Mutational analysis of an antibody Fv against a Caldiarchaeum methyltransferase domain protein

The target is a methyltransferase type 11 domain-containing protein from Caldiarchaeum subterraneum. Its site consists mostly of loops and strands, with hydrophobic side chains lying among charged ones. All structures and binding effects here come from computation rather than measurement.

Target sequence: MRKNVDDVAYLDYDTLSEGYDELYGDEQRAKHHHAVDRVREPVSRVCDAGCGTALFLETIRSRLGPVDYVGFDTAANMLAKAASRADAYTHLVQADANHMPFRCKVFSHLFCLTVIHHLNPQQFIREAHRTTTTKIIISQHKRLTPRLTGHPAEENETVDEIITIKPEPL

Starting Fv: VH: QVQLVQSGAEVKKPGSSVKVSCKASGGSFSGRTISWVRQAPGQGLEWMGGILPIVDVTNYAQKFQGRVTITADESTSTAYMELSSLRSEDTAVYYCARRGADYYGLAFWGQGTLVTVSS VL: DIQMTQSPSSLSASVGDRVTITCRASQSIFYLLNWYQQKPGKAPKLLIYAADNLQSGVPSRFSGSGSGTDFTLTISSLQPEDFATYYCQQILGQPITFGQGTKVEIK

Backbone model:
Amino acid sequence: MRKNVDDVAYLDYDTLSEGYDELYGDEQRAKHHHAVDRVREPVSRVCDAGCGTALFLETIRSRLGPVDYVGFDTAANMLAKAASRADAYTHLVQADANHMPFRCKVFSHLFCLTVIHHLNPQQFIREAHRTTTTKIIISQHKRLTPRLTGHPAEENETVDEIITIKPEPL
Amino acid sequence: QVQLVQSGAEVKKPGSSVKVSCKASGGSFSGRTISWVRQAPGQGLEWMGGILPIVDVTNYAQKFQGRVTITADESTSTAYMELSSLRSEDTAVYYCARRGADYYGLAFWGQGTLVTVSS
Amino acid sequence: DIQMTQSPSSLSASVGDRVTITCRASQSIFYLLNWYQQKPGKAPKLLIYAADNLQSGVPSRFSGSGSGTDFTLTISSLQPEDFATYYCQQILGQPITFGQGTKVEIK
Repeated sequence: MRKNVDDVAYLDYDTLSEGYDELYGDEQRAKHHHAVDRVREPVSRVCDAGCGTALFLETIRSRLGPVDYVGFDTAANMLAKAASRADAYTHLVQADANHMPFRCKVFSHLFCLTVIHHLNPQQFIREAHRTTTTKIIISQHKRLTPRLTGHPAEENETVDEIITIKPEPL
Repeated sequence: QVQLVQSGAEVKKPGSSVKVSCKASGGSFSGRTISWVRQAPGQGLEWMGGILPIVDVTNYAQKFQGRVTITADESTSTAYMELSSLRSEDTAVYYCARRGADYYGLAFWGQGTLVTVSS
Repeated sequence: DIQMTQSPSSLSASVGDRVTITCRASQSIFYLLNWYQQKPGKAPKLLIYAADNLQSGVPSRFSGSGSGTDFTLTISSLQPEDFATYYCQQILGQPITFGQGTKVEIK
């Protein structure tokens, strides 16, 4: 399938032109692409833990197509803004990443992008293991705390580093 | 092979509600979005909304927000669509549908449920 | 909402004819377009997904093309069983929207 949403214009690329120097948007997009580069296995349902306004949805659609996307955040106002990006296969939930309201092993891939410094990393990672079957992908700022430790991290040109975890089968 | 079997035709009065069921078999129910699409007589197709049962999250077309409730019962592999405050223009065939493995098109459709709203 | 406009609204053709149906979106939807066939009294049947991918079990005389705003469904050699109404569908925006349909009648 050569079709993908790298034609960012279909995701309303013109609205992304509202700032001449969109340095923050470019860096967020770079982090998101690095995170999706870690996807090697078939995707069924994707979770975006701490999705904010769901900016990551652009990258999911461009790289992975219209797979089921579940985004959650504690902030209702962020989710209200995320809804403007949502399509029919975007599922937004108000929830806490430390106590995810999902059953065991429901997501193939779970992403936590530049959010973990707002969480309890140990509680979050237990919930990520519980809910995810194939791969957990965390992008975390190299210098902010709290952060997940005890896992190999891959650096890139952004301020974040990426940790990839194979969920435990239980 | 996935099969979607819907409840039978209904005749309703204006102002009432209707609840249409869609029972899935032959594949995973909970992990795939079930969509609801209607078609008024002689008209085209209109998406109403859908549900992803495994996380129990729904999306509704803005036109139906406030009048439609979509639910799922995983123990019976059945999705439901309830439309309230019925009007004559709600007379239509109501379909449940589900995407195929590619995640682009609705590859599986129920047989349709005719709902007729008349005084 | 993204409007999908099909042309023509109806057409008559003979068995063996090449039939072309077009679909225009009110804004670019890239390749996020599907085609369906619907026969009277039946549910729609998926023919083409993502603009040009043939759904499993669909005869190869059906093909799709296009991107952006302009899309085409082609039946290379019309058969008697192809008498139906054809719909395009975009999946970029919410709500999902369908074209108004093109009725194909066999002369």

Binder residues carry H: for the heavy chain or L: for the light chain and are numbered sequentially along each; target residues have no prefix. Initially, CDR-H2 lies against Val70, His91, Phe102, Val106 and Phe107, CDR-H3 meets Pro66, Val67, Asp68 and Tyr89, and CDR-L3 covers Asp87 and Ala88. Each step mutates the template, the best design so far.

Once H:R99V/H:Y103T is introduced into CDR-H3, binding is expected to fall sharply relative to the template. No reliable pose emerges. H:Arg99 forms a salt bridge with Asp68, hydrogen bonds to the Pro66 backbone and packs against Tyr89, while H:Tyr103 rests on Val67. Valine cannot supply arginine's polar bonds, a plausible cause.

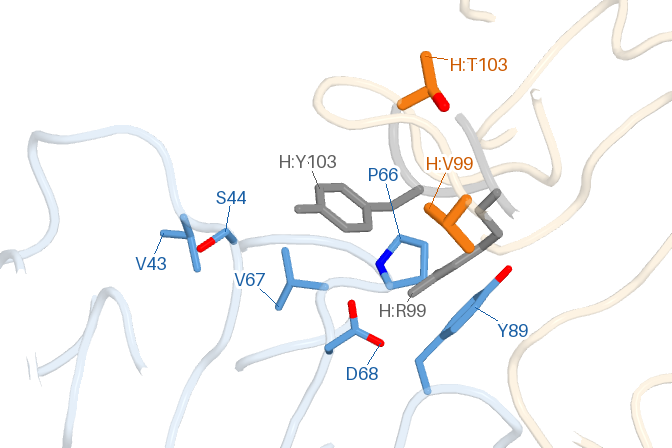
H:R99V/H:Y103T near Pro66, Asp68 and Tyr89, with old side chains gray, new ones orange and target residues blue. In every panel, a dashed line is a polar contact in that particular model; some don't hold up in repeat predictions, and the text doesn't count them.

For H:Y104W/L:D52F, the predicted outcome against the template is a loss. Tryptophan keeps the tyrosine's contact with Pro66 and adds Gly65. In CDR-L2, however, phenylalanine gives up the aspartate's salt bridge to Arg2 and finds no lasting partner, which may outweigh the added packing.

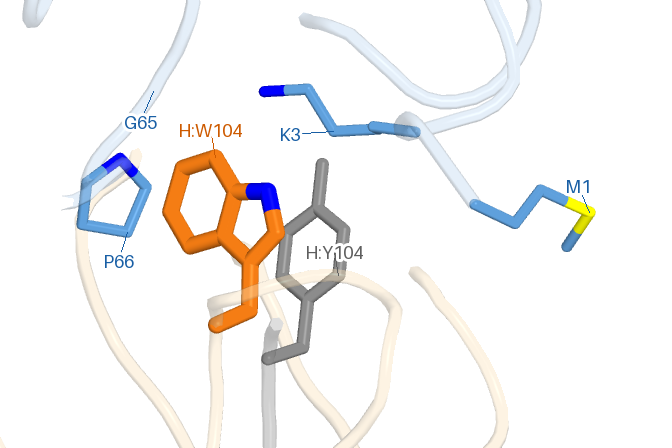
H:Y104W beside Gly65 and Pro66.

The result for H:Y103T/H:Y104F/L:L92A is improved predicted binding, and this variant becomes the template. The pose shifts: H:Thr103 leaves Val67, while H:Phe104 packs against Arg61 and Gly65 as well as Pro66, and its backbone hydrogen bonds to Tyr89. L:Ala92, like the leucine, only grazes the target. The ring's broader seating may help, although no mutation is tested alone.

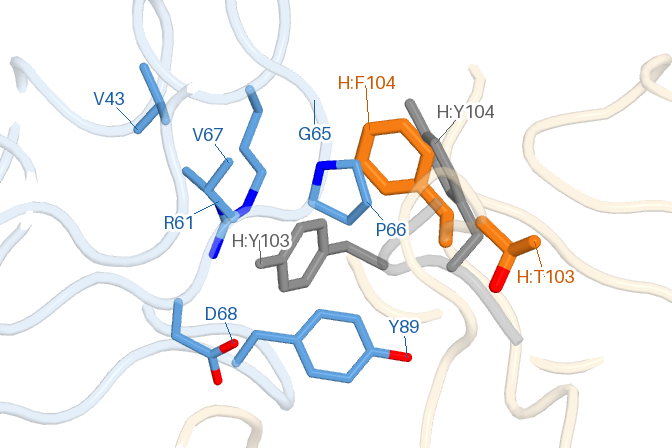
H:Y104F and H:Y103T near Arg61, Gly65, Pro66 and Val67.

Evaluated together, H:G50L/H:D56S/H:G105N greatly weaken modelled binding. H:Leu50 brushes Ala88 and His91, position 56 stays out of contact, and the H:Asn105 backbone bonds to Tyr89. The pose moves and H:Thr33 loses its hydrogen bonds to Asp68 and His91, suggesting that one or both glycine positions lack room for these side chains.

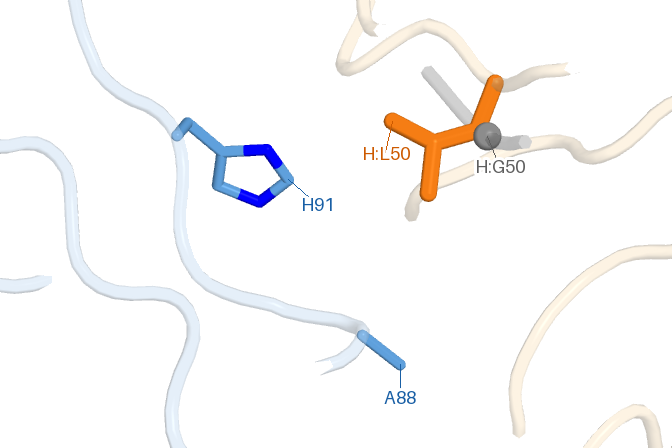
H:G50L beside Ala88 and His91.

Bearing H:R99N/H:F104I, the Fv is predicted to bind far less strongly, with no dependable pose. Asparagine is short and neutral, so it cannot reproduce the Asp68 salt bridge, and isoleucine lacks the flat ring that covers Gly65 and Pro66. Either could be responsible.

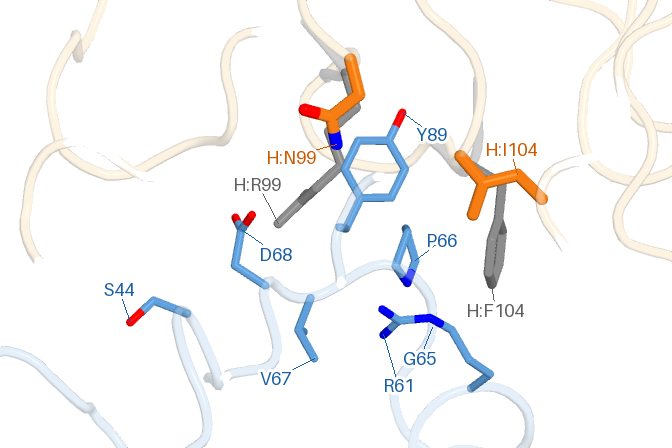
H:F104I and H:R99N near Gly65, Pro66, Asp68 and Tyr89.

With H:G31E/H:T33V in CDR-H1, binding is expected to increase, and both mutations are carried forward. H:Glu31 keeps the glycine's backbone hydrogen bond to Arg45; its charge may suit that arginine, but no salt bridge appears. H:Val33 gives up the threonine's bonds to Asp68 and His91. The benefit may come from the shifted pose, in which H:Ile54 packs against Arg103 and L:Ile91 gains packing and a backbone bond with Ala88.

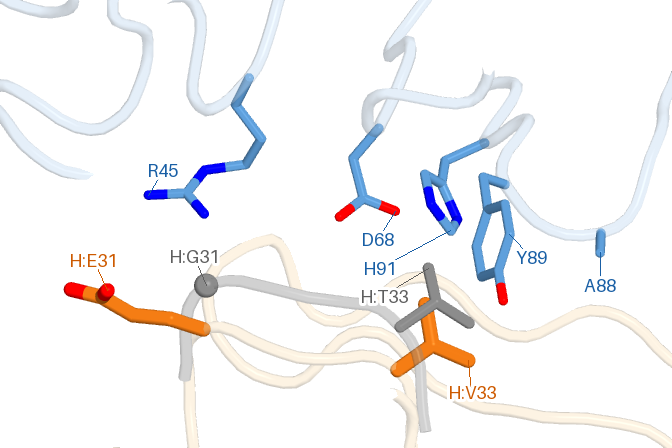
H:T33V and H:G31E near Arg45, Asp68 and His91.

The computed outcome for H:V57T/H:A101P/H:L106F is a loss. H:Thr57 only skims His91, where valine packed, H:Pro101 remains out of contact, and H:Phe106 just reaches Tyr89. The salt bridge from H:Arg99 to Asp68 also disappears, perhaps because the proline or phenylalanine reshapes CDR-H3.

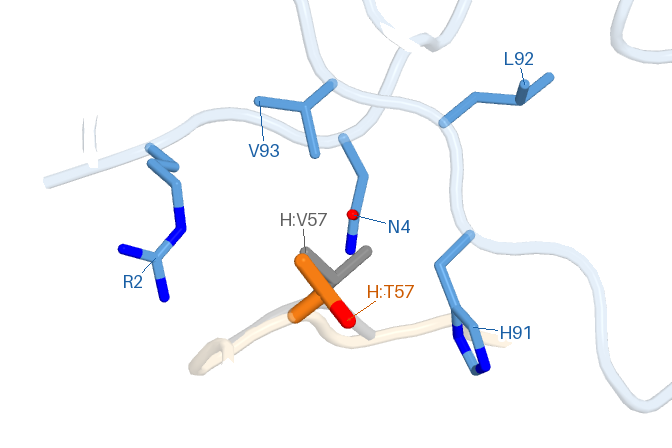
H:V57T beside His91 and Val93.

For H:L52H/H:N59L in CDR-H2, predicted binding deteriorates severely, and no pose can be trusted. H:Leu52 packs against Asp68 and His91, where a rigid, polar ring may fit poorly. H:Asn59 hydrogen bonds to the Thr90 backbone, which a leucine side chain cannot do.

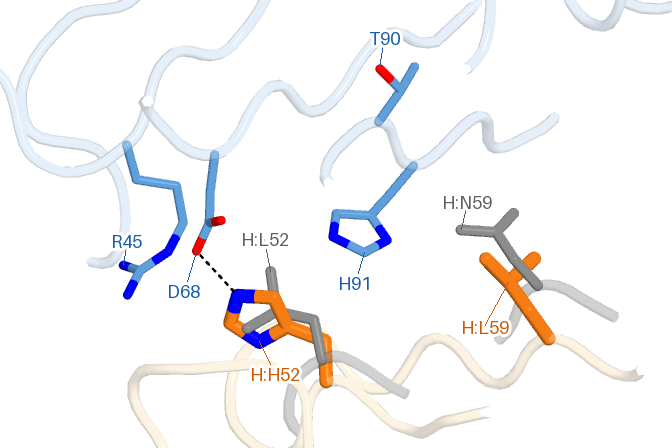
H:L52H and H:N59L near Asp68, Thr90 and His91.

On evaluation, H:R99V/L:L32D/L:I96L hurts modelled binding. Here a pose survives and shows what disappears: H:Val99 has no bond to Asp68 or Pro66 and scarcely reaches Tyr89. In CDR-L1, L:Asp32 loses the leucine's packing on the nonpolar Pro66 ring. L:Leu96 keeps the contact with Ala88, so the other mutations are likelier causes.

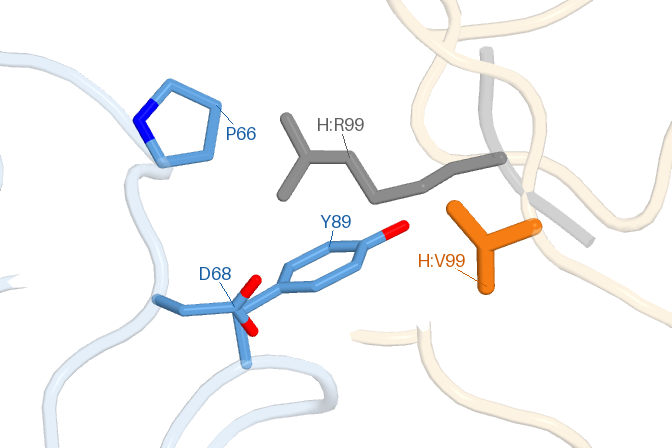
H:R99V near Pro66, Asp68 and Tyr89.

Carrying H:I54Y/H:R99V, the Fv is expected to bind much more weakly and has no credible pose. H:Ile54 sits against Arg45, Arg103 and Val106, where tyrosine may be too large. The accompanying loss of H:Arg99 prevents a separate judgment.

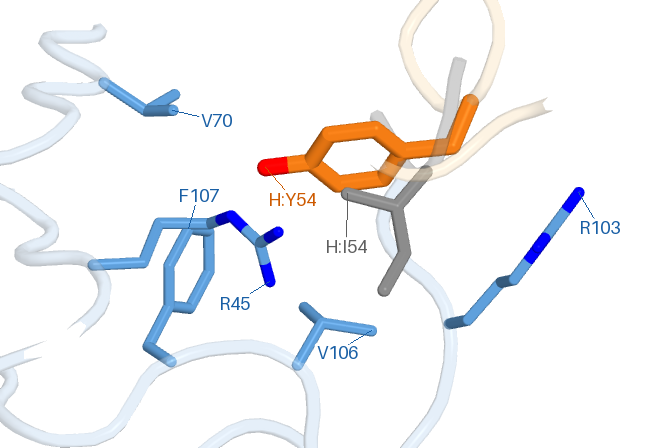
H:I54Y among Arg45, Arg103 and Val106.

Once H:N59S/H:G105Y/L:I91P is introduced, predicted binding drops steeply. The shorter H:Ser59 loses the hydrogen bond to Thr90, and H:Tyr105 adds bulk with only a glancing contact to Tyr89. L:Pro91 retains the backbone bond with Ala88 but loses isoleucine's packing against Pro66, Ala88 and Tyr89. Reach probably matters at both H:59 and L:91.

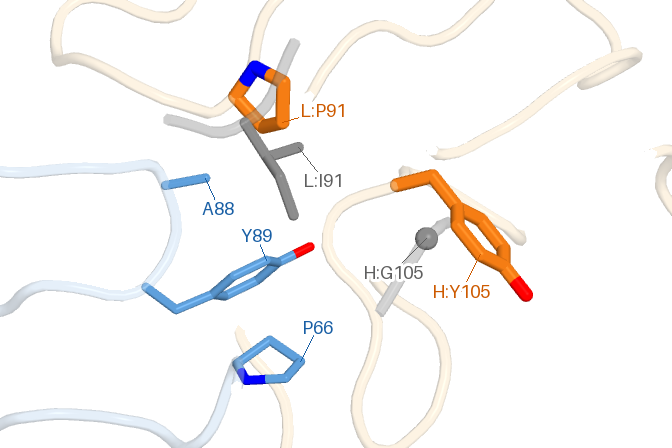
L:I91P and H:G105Y near Pro66, Ala88 and Tyr89.

For H:E31I/H:L52R/L:I96L, the computed outcome is a large loss, without a convincing pose. Position H:31 bonds to Arg45 through its backbone, and leucine at L:96 has already preserved Ala88 packing. Suspicion therefore falls on H:Arg52, which replaces a compact contact to Asp68 and His91 with a long cation near Arg45.

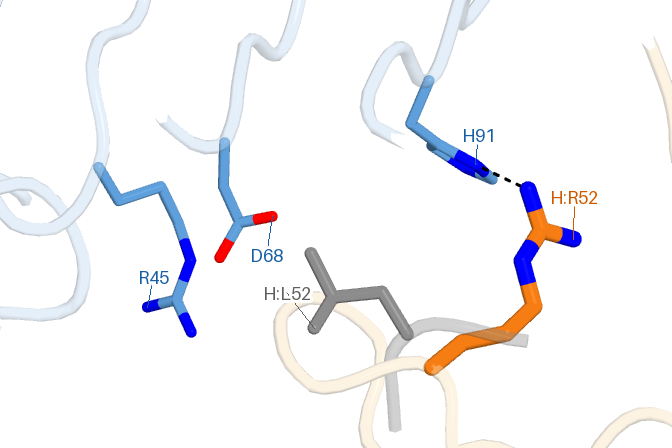
H:L52R near Arg45, Asp68 and His91.

The result for H:R99S/L:Y31D/L:A92L is far poorer predicted binding, with the pose unresolved. Serine cannot replace the salt bridge to Asp68, and L:Asp31 removes a tyrosine that hydrogen bonds to the Arg61 backbone. L:Leu92 restores bulk where alanine lightly meets Arg85, Ala86 and Asp87. Their effects cannot be separated.

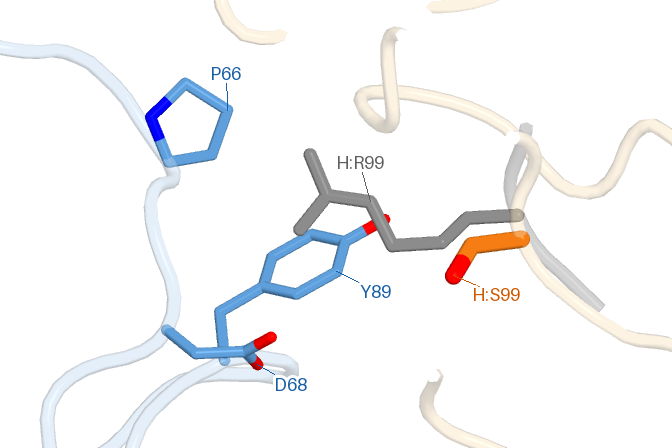
H:R99S near Pro66, Asp68 and Tyr89.

Evaluated as a pair in CDR-L3, L:I91N/L:G93W badly impairs modelled binding and yields no reliable pose. Asparagine puts a polar amide where isoleucine packs against Pro66, Ala88 and Tyr89. Tryptophan may also crowd Ala86 and Asp87, which the glycine just touches.

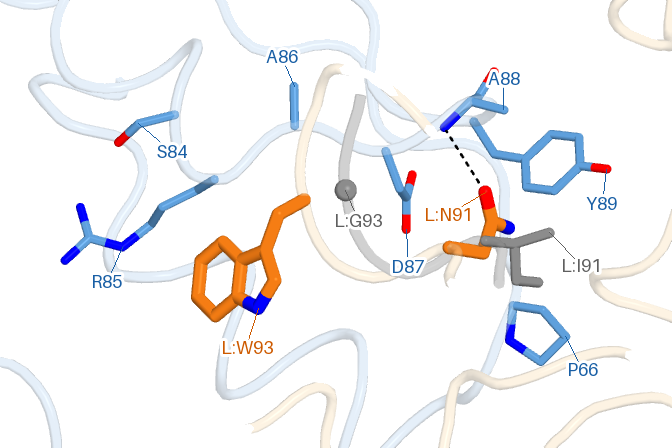
L:I91N and L:G93W near Pro66 and Ala86 through Tyr89.

Bearing H:V55I/H:R99S/L:A92L, the Fv is predicted to bind far less strongly, again without a settled pose. Isoleucine conserves the character of H:Val55, which contacts Val70, Phe102 and Phe107. The other mutations are shared with an earlier weak variant, and removal of the arginine is the likeliest cause.

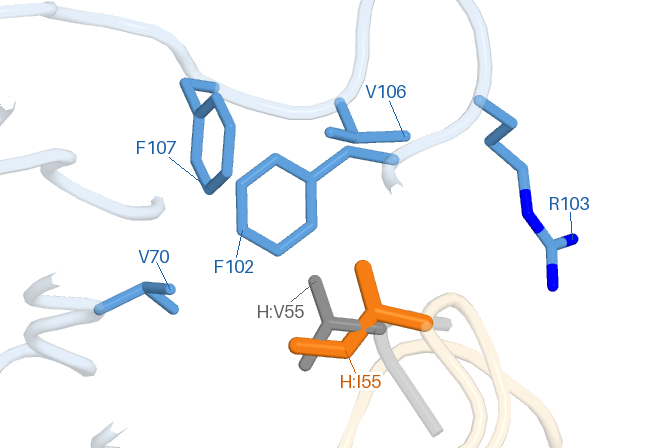
H:V55I near Val70, Phe102 and Phe107, with the variant laid onto the template's pose.

With H:A101P/L:L32A, binding is expected to decrease. Neither alanine nor proline at H:101 holds a target contact, while L:Ala32 loses the leucine's packing against Pro66. This echoes the aspartate variant and suggests a need for a sizeable nonpolar side chain, although proline could act through loop shape.

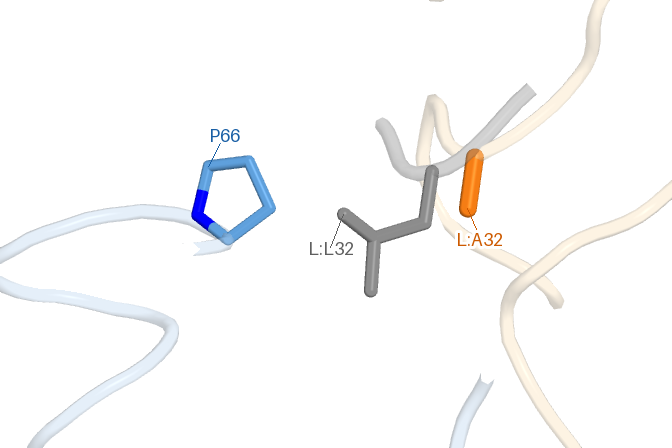
L:L32A beside Pro66.

For H:V55I/H:V57T/L:Q94K, the predicted outcome is a gain, and the variant becomes the template. H:Ile55 keeps the contacts with Val70, Phe102 and Phe107, and H:Thr57 now both packs against and hydrogen bonds to His91. L:Lys94 loses the glutamine's bonds to Ala86 and Asp87 but still lies against Asp87, without a salt bridge. As the pose shifts, H:Val33 gains Tyr89 and both H:Trp47 and H:Asn59 gain Ala88, while H:Ile54, H:Phe104 and L:Ile91 lose backbone bonds. Both heavy-chain mutations appeared in weaker variants, so their value seems to depend on context.

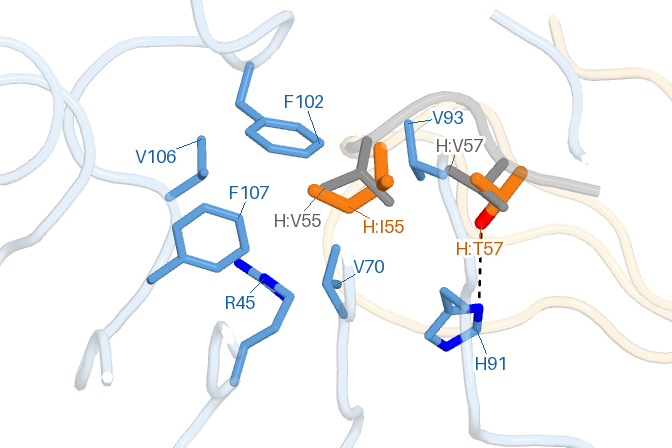
H:V55I and H:V57T near Val70, His91, Phe102 and Phe107.

This design is the best overall, with a confidently modelled interface and much better predicted binding than the starting Fv. It carries H:G31E/H:T33V/H:V55I/H:V57T/H:Y103T/H:Y104F and L:L92A/L:Q94K.

Final Fv: VH: QVQLVQSGAEVKKPGSSVKVSCKASGGSFSERVISWVRQAPGQGLEWMGGILPIIDTTNYAQKFQGRVTITADESTSTAYMELSSLRSEDTAVYYCARRGADTFGLAFWGQGTLVTVSS VL: DIQMTQSPSSLSASVGDRVTITCRASQSIFYLLNWYQQKPGKAPKLLIYAADNLQSGVPSRFSGSGSGTDFTLTISSLQPEDFATYYCQQIAGKPITFGQGTKVEIK

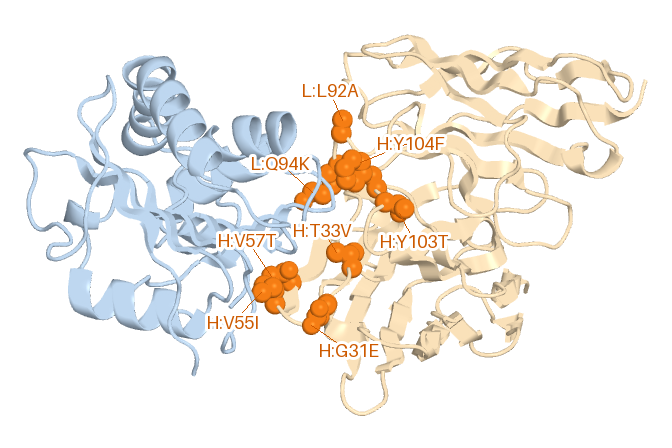
The final complex, with the target pale blue, the binder pale orange and side chains that differ from the start as orange spheres.

The predictions favor arginine at H:99, where it reaches Asp68, the Pro66 backbone and Tyr89 together; every variant replacing it fares worse. They favor nonpolar cover around Pro66 from H:Phe104, L:Leu32 and L:Ile91, and aliphatic side chains at H:52, H:54 and H:55 along the surface from His91 to Phe107. Polar partners complete the interface: H:Asn59 for the Ala88 and Thr90 backbones, H:Thr57 for His91, and framework H:Glu74, which stays unmutated and pairs with Arg103.

The same predictions argue against large replacements for the glycines at H:50, H:105 and L:93, histidine or arginine at H:52, proline at H:101, and shortened or polar side chains facing Pro66. Because every step combines mutations, these preferences remain inferences, best supported where several variants agree.